Mutating a nanobody against a PqqD family protein

A lysine on a surface loop, with aspartates close by, was the landmark of this site on a PqqD family protein from Microcoleaceae. The loop followed a strand bearing two tyrosines, and beside that strand lay a hydrophobic patch supplied partly by a helix.

The target, possibly one domain of the full protein: MPKFYIPKYVTTTILEDVIILMDLRKNTYYALKDSAVEFWQALEKYDSFDLAINEVSKSYNASKDVIKKDMENFVFSLLKAGLLDRRPTGI

The starting binder, a 125-residue nanobody: QVQLVESGGGSVQAGGSLRLSCAASGNPSSLDLLGWFRQGPGKEREGVASILVEYNKTYYTDSVKGRFTISQDNAKNTIYLQMNSLKPEDTAMYFCAGVKGSLISIFPEDNMAYWGRGTQVTVSS

Predicted starting complex, target first:
């Protein structure tokens, strides 16, 4: 999987164990709960999808293949919602 | 299966107040977000207010901020919409809606899995 980018119009706020995303273009809010919080934080921290999967896999008692599939599904949802981009800012 | 039932609609003069209720049944503790949507005559349905149940975190569309308050009573599995300083443009069918999920869009109606039948609010000049 290629590197993903968080668009500049997306802001994040941590509320206890939930992450609130705001899409400034649409004035729309999203809530990330449970494993989605860890997936998002790994995507923020690591330069590649594979590194993010490796880090998340340390926290769960599940195979790396299961984690990869779950993260792929999560990424597709974010791309569909416009909360991630496959291209660097300005393309 | 979760069921949502609205009540409290009616007619009121501009400047008046109404309180809507939405009672949830059928395993309502599974819902992560509950909210209110409305559809005025000849208009698309729009989000009004919503609440992240576990965190008591509220969201409002700009046109109702400062006038409407969403709240919850967990013991009764009920959310409320207190509507103050009502205007004729608030006239609409008001719907309660809910969703469960790890990625929850706060207002897009196509994200909601459960809907009530609606309650009519009419504000006269």
């Amino acid at each position: 999987m290629p590197k993903f980018y968080i668009p500049k119009y997306v802001t994040t706020t941590i509320l206890e164990d939930v992450i609130i995303l705001m899409d400034l273009r649409k004035n729309t809010y999203y809530a990330l709960k449970d494993s989605a919080v860890e997936f998002w934080q790994a995507l923020e921290k690591y330069d590649s999808f594979d590194l993010a999967i490796n880090e998340v896999s340390k926290s769960y008692n599940a195979s790396k293949d299961v984690i990869k599939k779950d993260m792929e599904n999560f990424v597709f949802s974010l791309l569909k919602a416009g909360l991630l981009d496959r291209r660097p800012t300005g393309i | 299966q979760v069921q949502l039932v609205e009540s409290g609609g009616g007619s009121v003069q501009a400047g008046g107040s109404l309180r809507l209720s939405c009672a949830a049944s059928g395993n309502p503790s599974s819902l992560d977000l509950l909210g209110w949507f409305r559809q005025g005559p000849g208009k698309e349905r729009e989000g009004v207010a919503s609440i992240l149940v576990e965190y008591n975190k509220t969201y409002y569309t700009d046109s109702v901020k400062g006038r409407f308050t969403i709240s919850q009573d967990n013991a009764k599995n009920t959310i409320y919409l207190q509507m103050n300083s009502l205007k004729p443009e608030d006239t609409a069918m008001y719907f309660c809606a809910g969703v469960k999920g790890s990625l929850i869009s706060i207002f897009p109606e196509d994200n909601m899995a459960y809907w009530g039948r609606g309650t009519q609010v009419t504000v006269s000049s």

All structures and binding effects described here were computed, and only experiment could confirm them. Residues are numbered sequentially along each chain, not by an antibody scheme.

In the starting model, the nanobody's CDR3 loop ran along the target strand, its Ser102, Ile104 and Ile106 making backbone hydrogen bonds with target Lys33, Ala31 and Tyr29, respectively. Binder Asp32 and Glu54 formed salt bridges with Lys33, the landmark lysine, while CDR2 rested against target residues 15 to 18. Each step mutated the baseline, meaning the best design up to that point.

1. With p.Ser102Phe, in CDR3, predicted binding was much weaker. The serine's backbone had been hydrogen-bonded to target Lys33, but the variant could not be placed on the target with confidence. A large nonpolar ring may have been hard to accommodate beside this charged loop. The starting design remained the baseline.

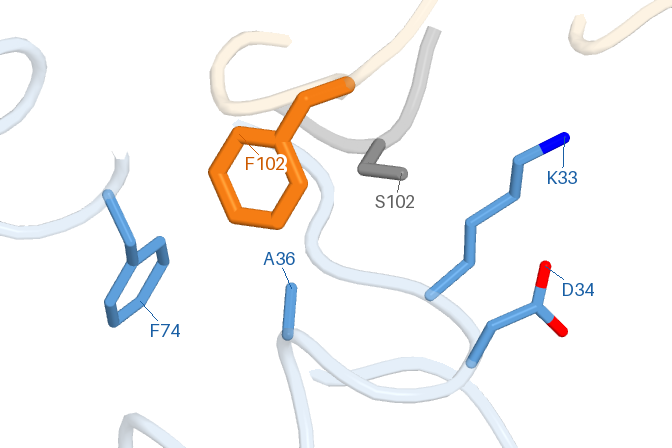
The p.Ser102Phe mutation near target Lys33, Asp34, Ala36 and Phe74, with the old side chain gray, the new one orange and target residues blue. Each close-up shows one of several predicted models, with close polar atoms joined by dashes; some don't hold up in repeat predictions, and the text doesn't count them.

2. The mutation p.Gly101Pro was predicted to be very harmful and was discarded. This CDR3 glycine had only grazed target Lys33, yet with proline no reliable complex emerged. Proline restricts the backbone, and it plausibly prevented the loop from lining up with the target strand.

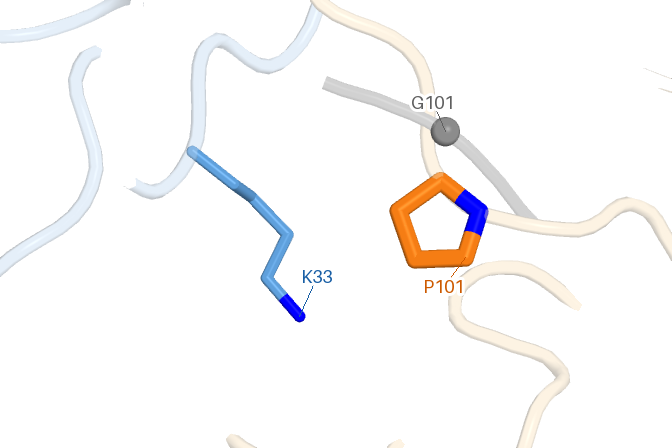
The p.Gly101Pro variant laid onto the baseline's pose, beside target Lys33.

3. For p.Ser102Thr/p.Leu103Phe, predicted binding was improved, and the pair entered the baseline. Thr102 kept the backbone bond to target Lys33 and also packed against that residue. Phe103 retained the leucine's contacts with target Tyr30, Leu32, Ser77 and Leu78 and reached Leu83 as well. Fuller occupation of the hydrophobic patch is a reasonable explanation, although either mutation could have supplied the gain.

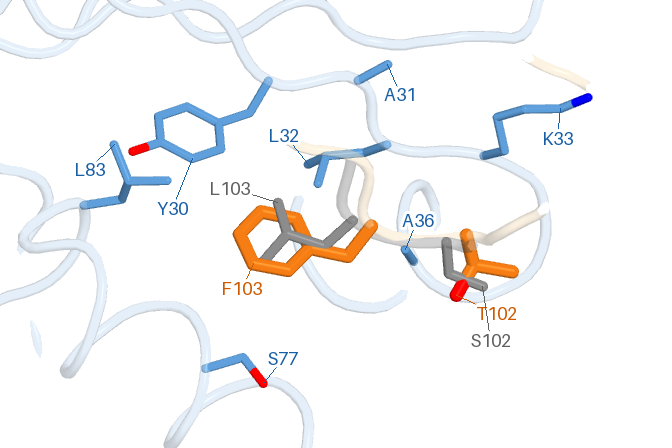
The p.Ser102Thr/p.Leu103Phe pair among target Tyr30, Ala31, Leu32, Lys33, Ala36, Ser77 and Leu83.

4. The p.Gly101Arg variant was far inferior by the computed score and was dropped. The glycine's glancing contact with target Lys33 gave way to an uncertain pose. Charge repulsion from the lysine was possible, but the similar result with proline suggested a need for glycine's small size or flexibility.

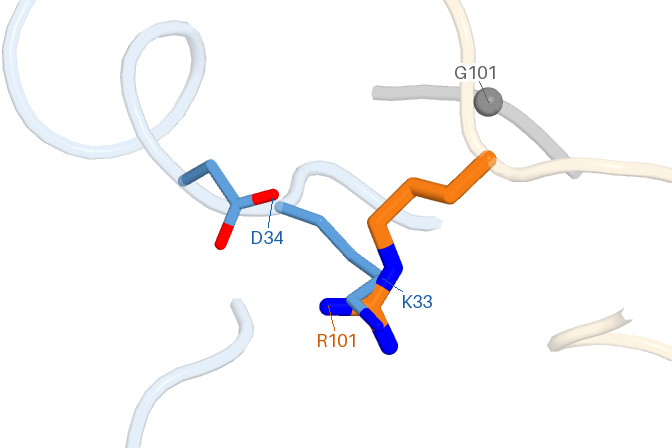
The p.Gly101Arg variant superposed on the baseline's pose, with target Lys33 and Asp34.

5. Predicted binding fell sharply with p.Tyr59Pro, which was not kept. The CDR2 tyrosine had packed against target Tyr29, and the variant found no dependable binding position. Proline both removed the aromatic ring and probably distorted the nanobody's own strand.

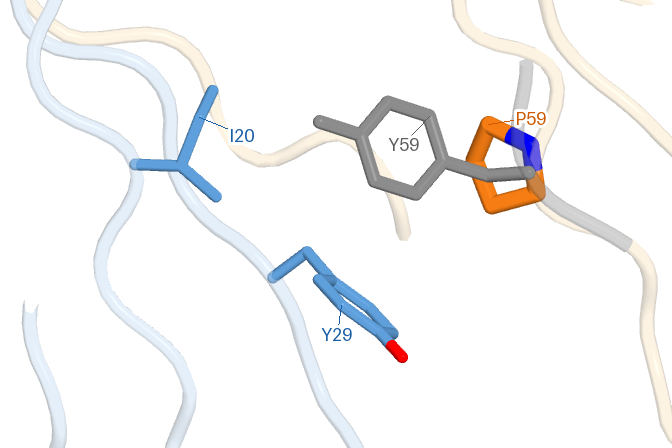
The p.Tyr59Pro mutation opposite target Ile20 and Tyr29.

6. With p.Glu54Ser, also in CDR2, predicted binding was reduced. The glutamate had formed a salt bridge with target Lys33, whereas the short, neutral serine held no lasting contact. The ion pair therefore appeared useful, and Glu54 stayed.

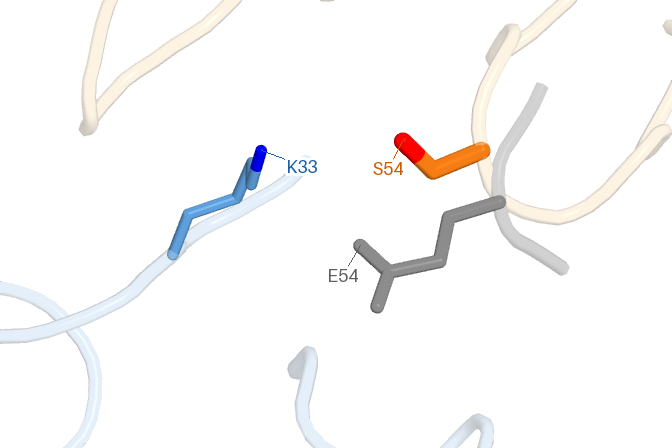
The p.Glu54Ser mutation beside target Lys33.

7. The neighboring mutation, p.Tyr55Ser, was predicted to be harmful. The tyrosine had lain across target Leu15, Glu16, Asp17 and Val18 and hydrogen-bonded to Asp17. Serine kept none of these contacts, presumably because a hydroxyl without the ring could neither reach nor cover that surface. The baseline was unchanged.

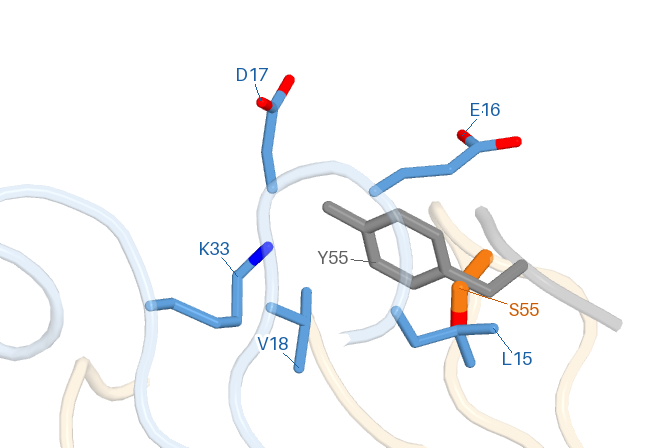
The p.Tyr55Ser mutation with target Leu15, Glu16, Asp17, Val18 and Lys33.

8. Predicted binding was stronger with p.Lys57Ile, which was carried forward. Both the old and the new CDR2 side chain packed against target Leu15. With the partner unchanged, the likely advantage was chemical: a branched hydrocarbon suits a leucine better than does a flexible chain ending in a charge.

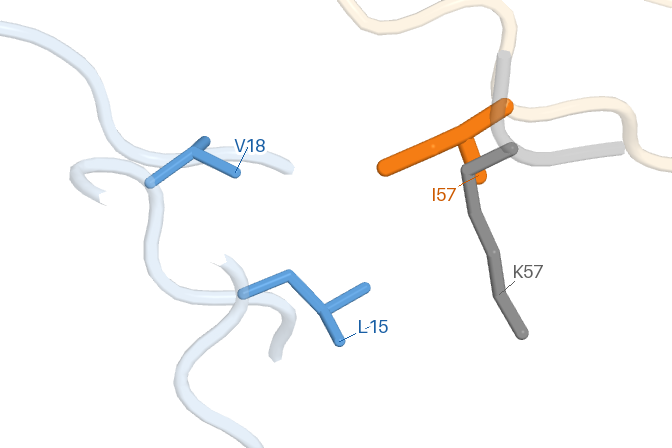
The p.Lys57Ile mutation against target Leu15 and Val18.

9. The combination p.Ile57Tyr/p.Thr102Ser was inferior by the computed score and was set aside. Tyr57 touched target Ile20 in addition to Leu15, while Ser102 kept the backbone bond to target Lys33 but lost the threonine's packing. The added contact did not make the pair favorable, though which mutation caused the loss remained open.

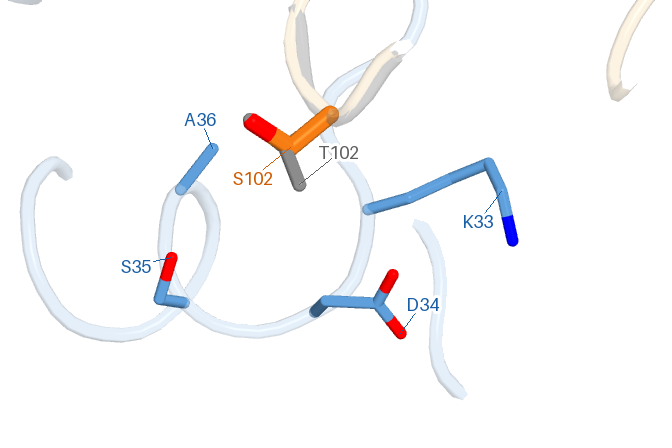
The p.Thr102Ser mutation with target Lys33, Asp34, Ser35 and Ala36.

10. In CDR1, p.Ser30Arg was predicted to be helpful and joined the baseline. Neither serine nor arginine was in steady contact with the target, so the contacts offered no explanation for the gain.

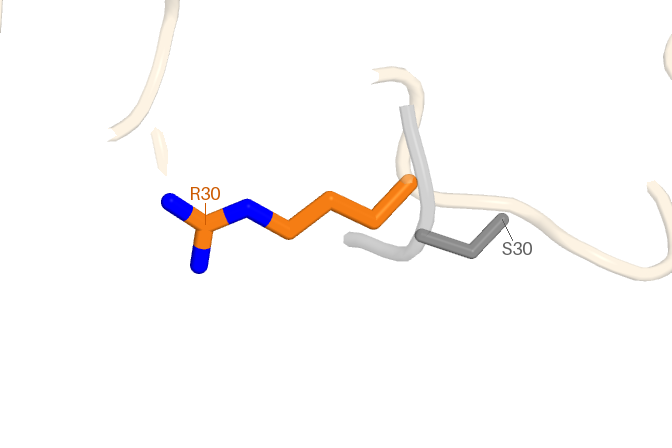
The p.Ser30Arg mutation, with no target residue near enough to be drawn.

11. With p.Asn56Gly, predicted binding was essentially unchanged. Although it lay between two contacting residues of CDR2, this position did not engage the target in either form. Its side chain seemed dispensable, but with nothing gained the baseline kept Asn56.

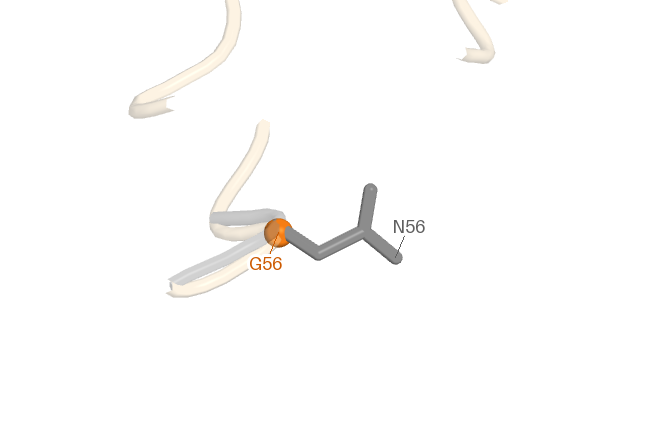
The p.Asn56Gly mutation, with no target residue within drawing distance.

12. The CDR3 mutation p.Phe107Gly was predicted to be harmless, without being an advance, and was not adopted. The phenylalanine had made no persistent target contact, and glycine merely brushed target Asn27. Elsewhere, binder Glu54 came close to the like-charged target Asp17, with no evident net cost.

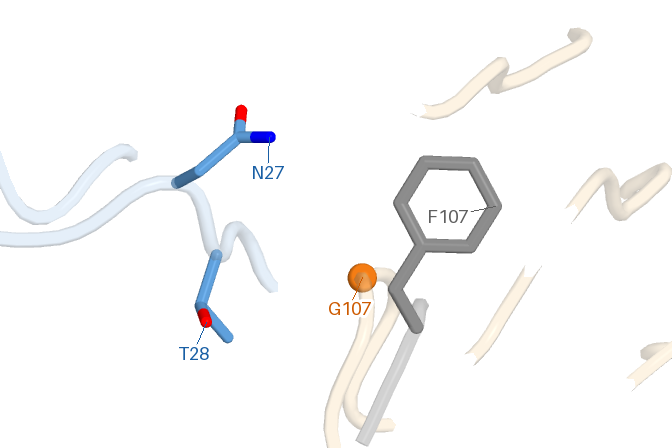
The p.Phe107Gly mutation near target Asn27 and Thr28.

13. For p.Ile104Thr, predicted binding was far weaker, and the isoleucine stayed. Its backbone had bonded to target Ala31 in the middle of the paired strands, but the variant's placement was unreliable. Threonine could in principle make the same bond, which suggested that a nonpolar side chain was needed to support the loop or shield the pairing from water.

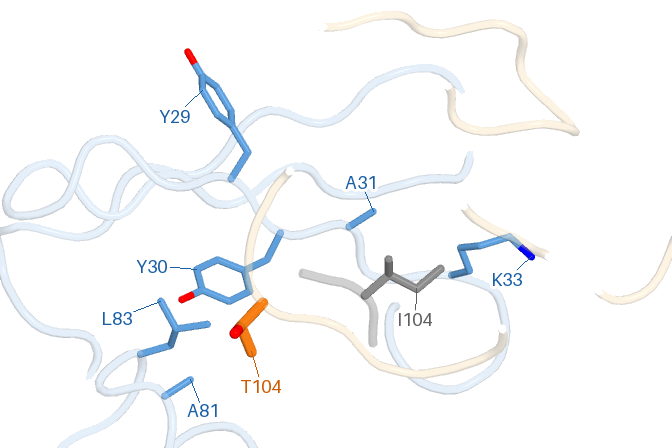
The p.Ile104Thr variant laid onto the baseline's pose, among target Tyr29, Tyr30, Ala31, Lys33, Ala81 and Leu83.

14. The CDR3 pair p.Ser105Arg/p.Pro108Asp proved far superior by the computed score and became part of the baseline. Ser105 had packed against target Tyr30, and arginine extended that contact to Thr28. Pro108 no longer touched the target consistently in the preceding baseline, nor did the aspartate replacing it. Arginine's long chain and flat guanidinium group suit a tyrosine ring, but Asp108 might also have contributed through the loop's shape or charge.

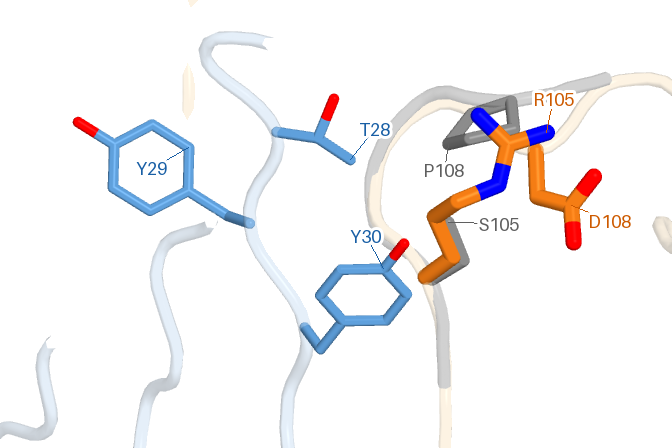
The p.Ser105Arg/p.Pro108Asp pair beside target Thr28, Tyr29 and Tyr30.

15. Predicted binding hardly moved with p.Tyr55Phe. In this baseline the tyrosine packed against target Asp17, Val18 and Lys33 without its earlier hydrogen bond, and phenylalanine did the same. Taken with step 7, this implied that the ring mattered more than the hydroxyl. Tyr55 was retained.

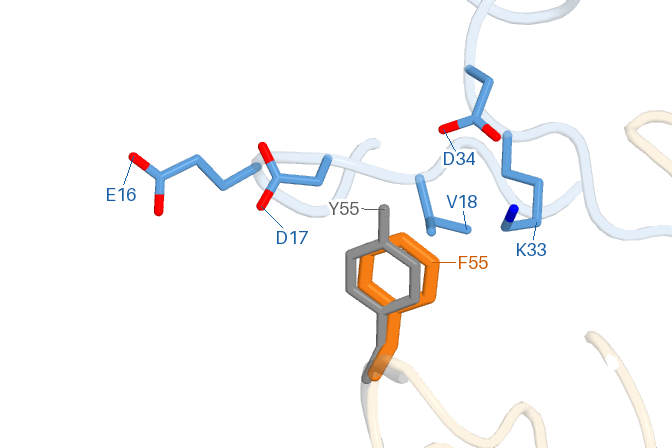
The p.Tyr55Phe mutation with target Glu16, Asp17, Val18, Lys33 and Asp34.

16. With p.Tyr55His/p.Tyr59Met, predicted binding was weaker, so both tyrosines stayed. The smaller histidine kept target Val18 but lost Asp17 and Lys33, and methionine gave up the packing of Tyr59 against target Ile20 and Tyr29. Binder Ile106 gained a contact with target Tyr30. The shrunken CDR2 footprint probably outweighed this, although the two mutations could not be judged separately.

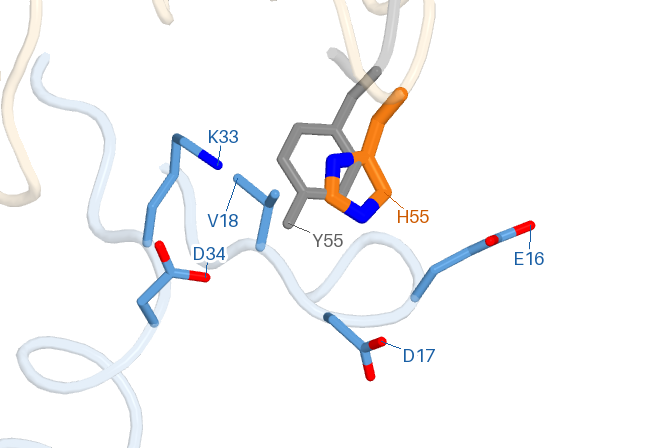
The p.Tyr55His mutation facing target Glu16, Asp17, Val18, Lys33 and Asp34.

17. Together, p.Gly101Gln/p.Ile106Val were predicted to be highly harmful and were discarded. Gln101 still only grazed target Lys33, and Val106 preserved both the backbone bond and the packing with target Tyr29. Binder Arg105 lost its contact with target Thr28, a small change for so large a drop. Steps 2 and 4 cast suspicion on the loss of glycine, without clearing the valine.

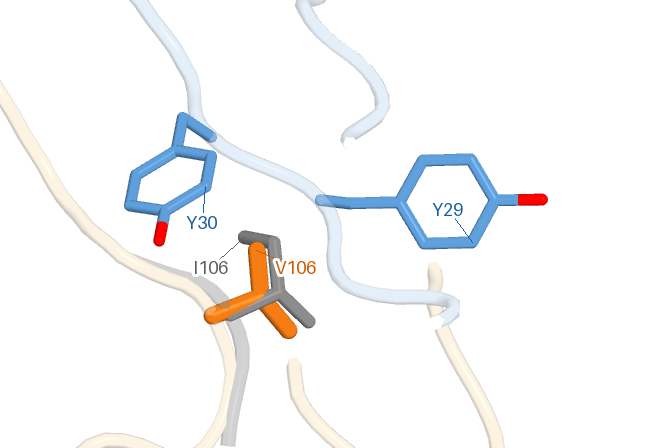
The p.Ile106Val mutation against target Tyr29 and Tyr30.

18. Predicted binding was reduced by p.Ile57Val/p.Thr102Tyr, and neither mutation was kept. Ile57 had packed against target Leu15 and Val18, whereas the shorter valine scarcely reached Leu15. Tyr102 maintained the threonine's contacts with target Lys33 and added Ala36, while binder Arg105 again lost target Thr28. The pose thus survived a ring at position 102, unlike in step 1, and the loss could have come from either site.

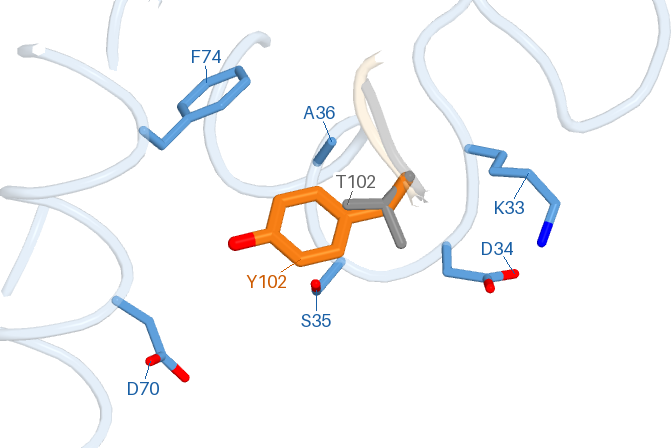
The p.Thr102Tyr mutation with target Lys33, Asp34, Ser35, Ala36, Asp70 and Phe74.

19. The p.Ile104Phe variant was about level with the baseline by the computed score and did not replace it. Phenylalanine kept the backbone bond to target Ala31 and added packing against Ala31 and Lys33, but binder Leu52 lost its own contact with Ala31. The ring may simply have traded one contact for another. Its tolerance, set against threonine, supported a preference for nonpolar residues here.

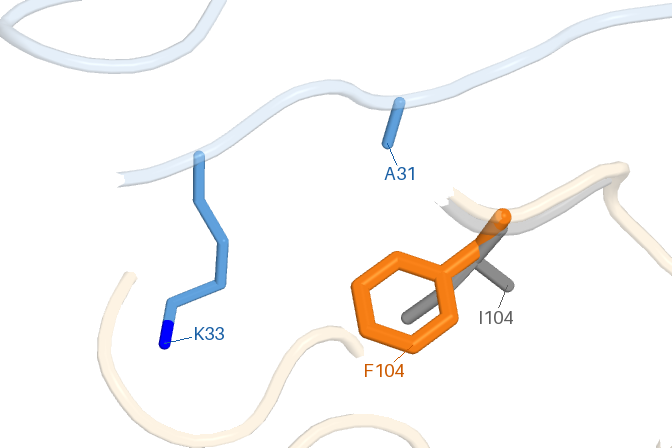
The p.Ile104Phe mutation beside target Ala31 and Lys33.

The best design was the baseline reached at step 14, carrying p.Ser30Arg/p.Lys57Ile/p.Ser102Thr/p.Leu103Phe/p.Ser105Arg/p.Pro108Asp. Its predicted binding was much stronger than that of the starting nanobody, and its interface was modelled with confidence.

Its sequence: QVQLVESGGGSVQAGGSLRLSCAASGNPSRLDLLGWFRQGPGKEREGVASILVEYNITYYTDSVKGRFTISQDNAKNTIYLQMNSLKPEDTAMYFCAGVKGTFIRIFDEDNMAYWGRGTQVTVSS

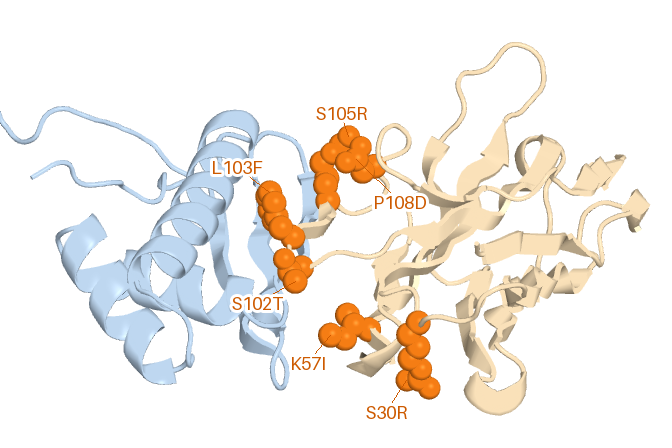
The whole final complex, with the target pale blue, the binder pale orange and side chains that differ from the start shown as orange spheres.

The predictions favored a binder whose CDR3 paired with the target strand, through the backbone of positions 102, 104 and 106, with glycine at 101 and a nonpolar side chain at 104. The best loop placed threonine at 102 against target Lys33, phenylalanine at 103 in the patch of target Tyr30, Leu32, Phe74, Ser77, Leu78 and Leu83, and arginine at 105 across target Thr28 and Tyr30. Each of these arrived in a pair of mutations, so its individual share was uncertain. Binder Arg30, and Asp108 alongside Arg105, were favored without steady target contacts.

Around that core, the models preferred an acidic residue at binder position 54, which joined Asp32 in pairing with target Lys33. They also favored tyrosine or phenylalanine at 55, isoleucine at 57 against target Leu15 and Val18, and tyrosine at 59 against target Ile20 and Tyr29. Positions 56 and 107 tolerated glycine. The changes to avoid, by these predictions, were replacing Gly101, putting proline at 59, phenylalanine at 102 or threonine at 104, and trimming Glu54 or Tyr55 to serine.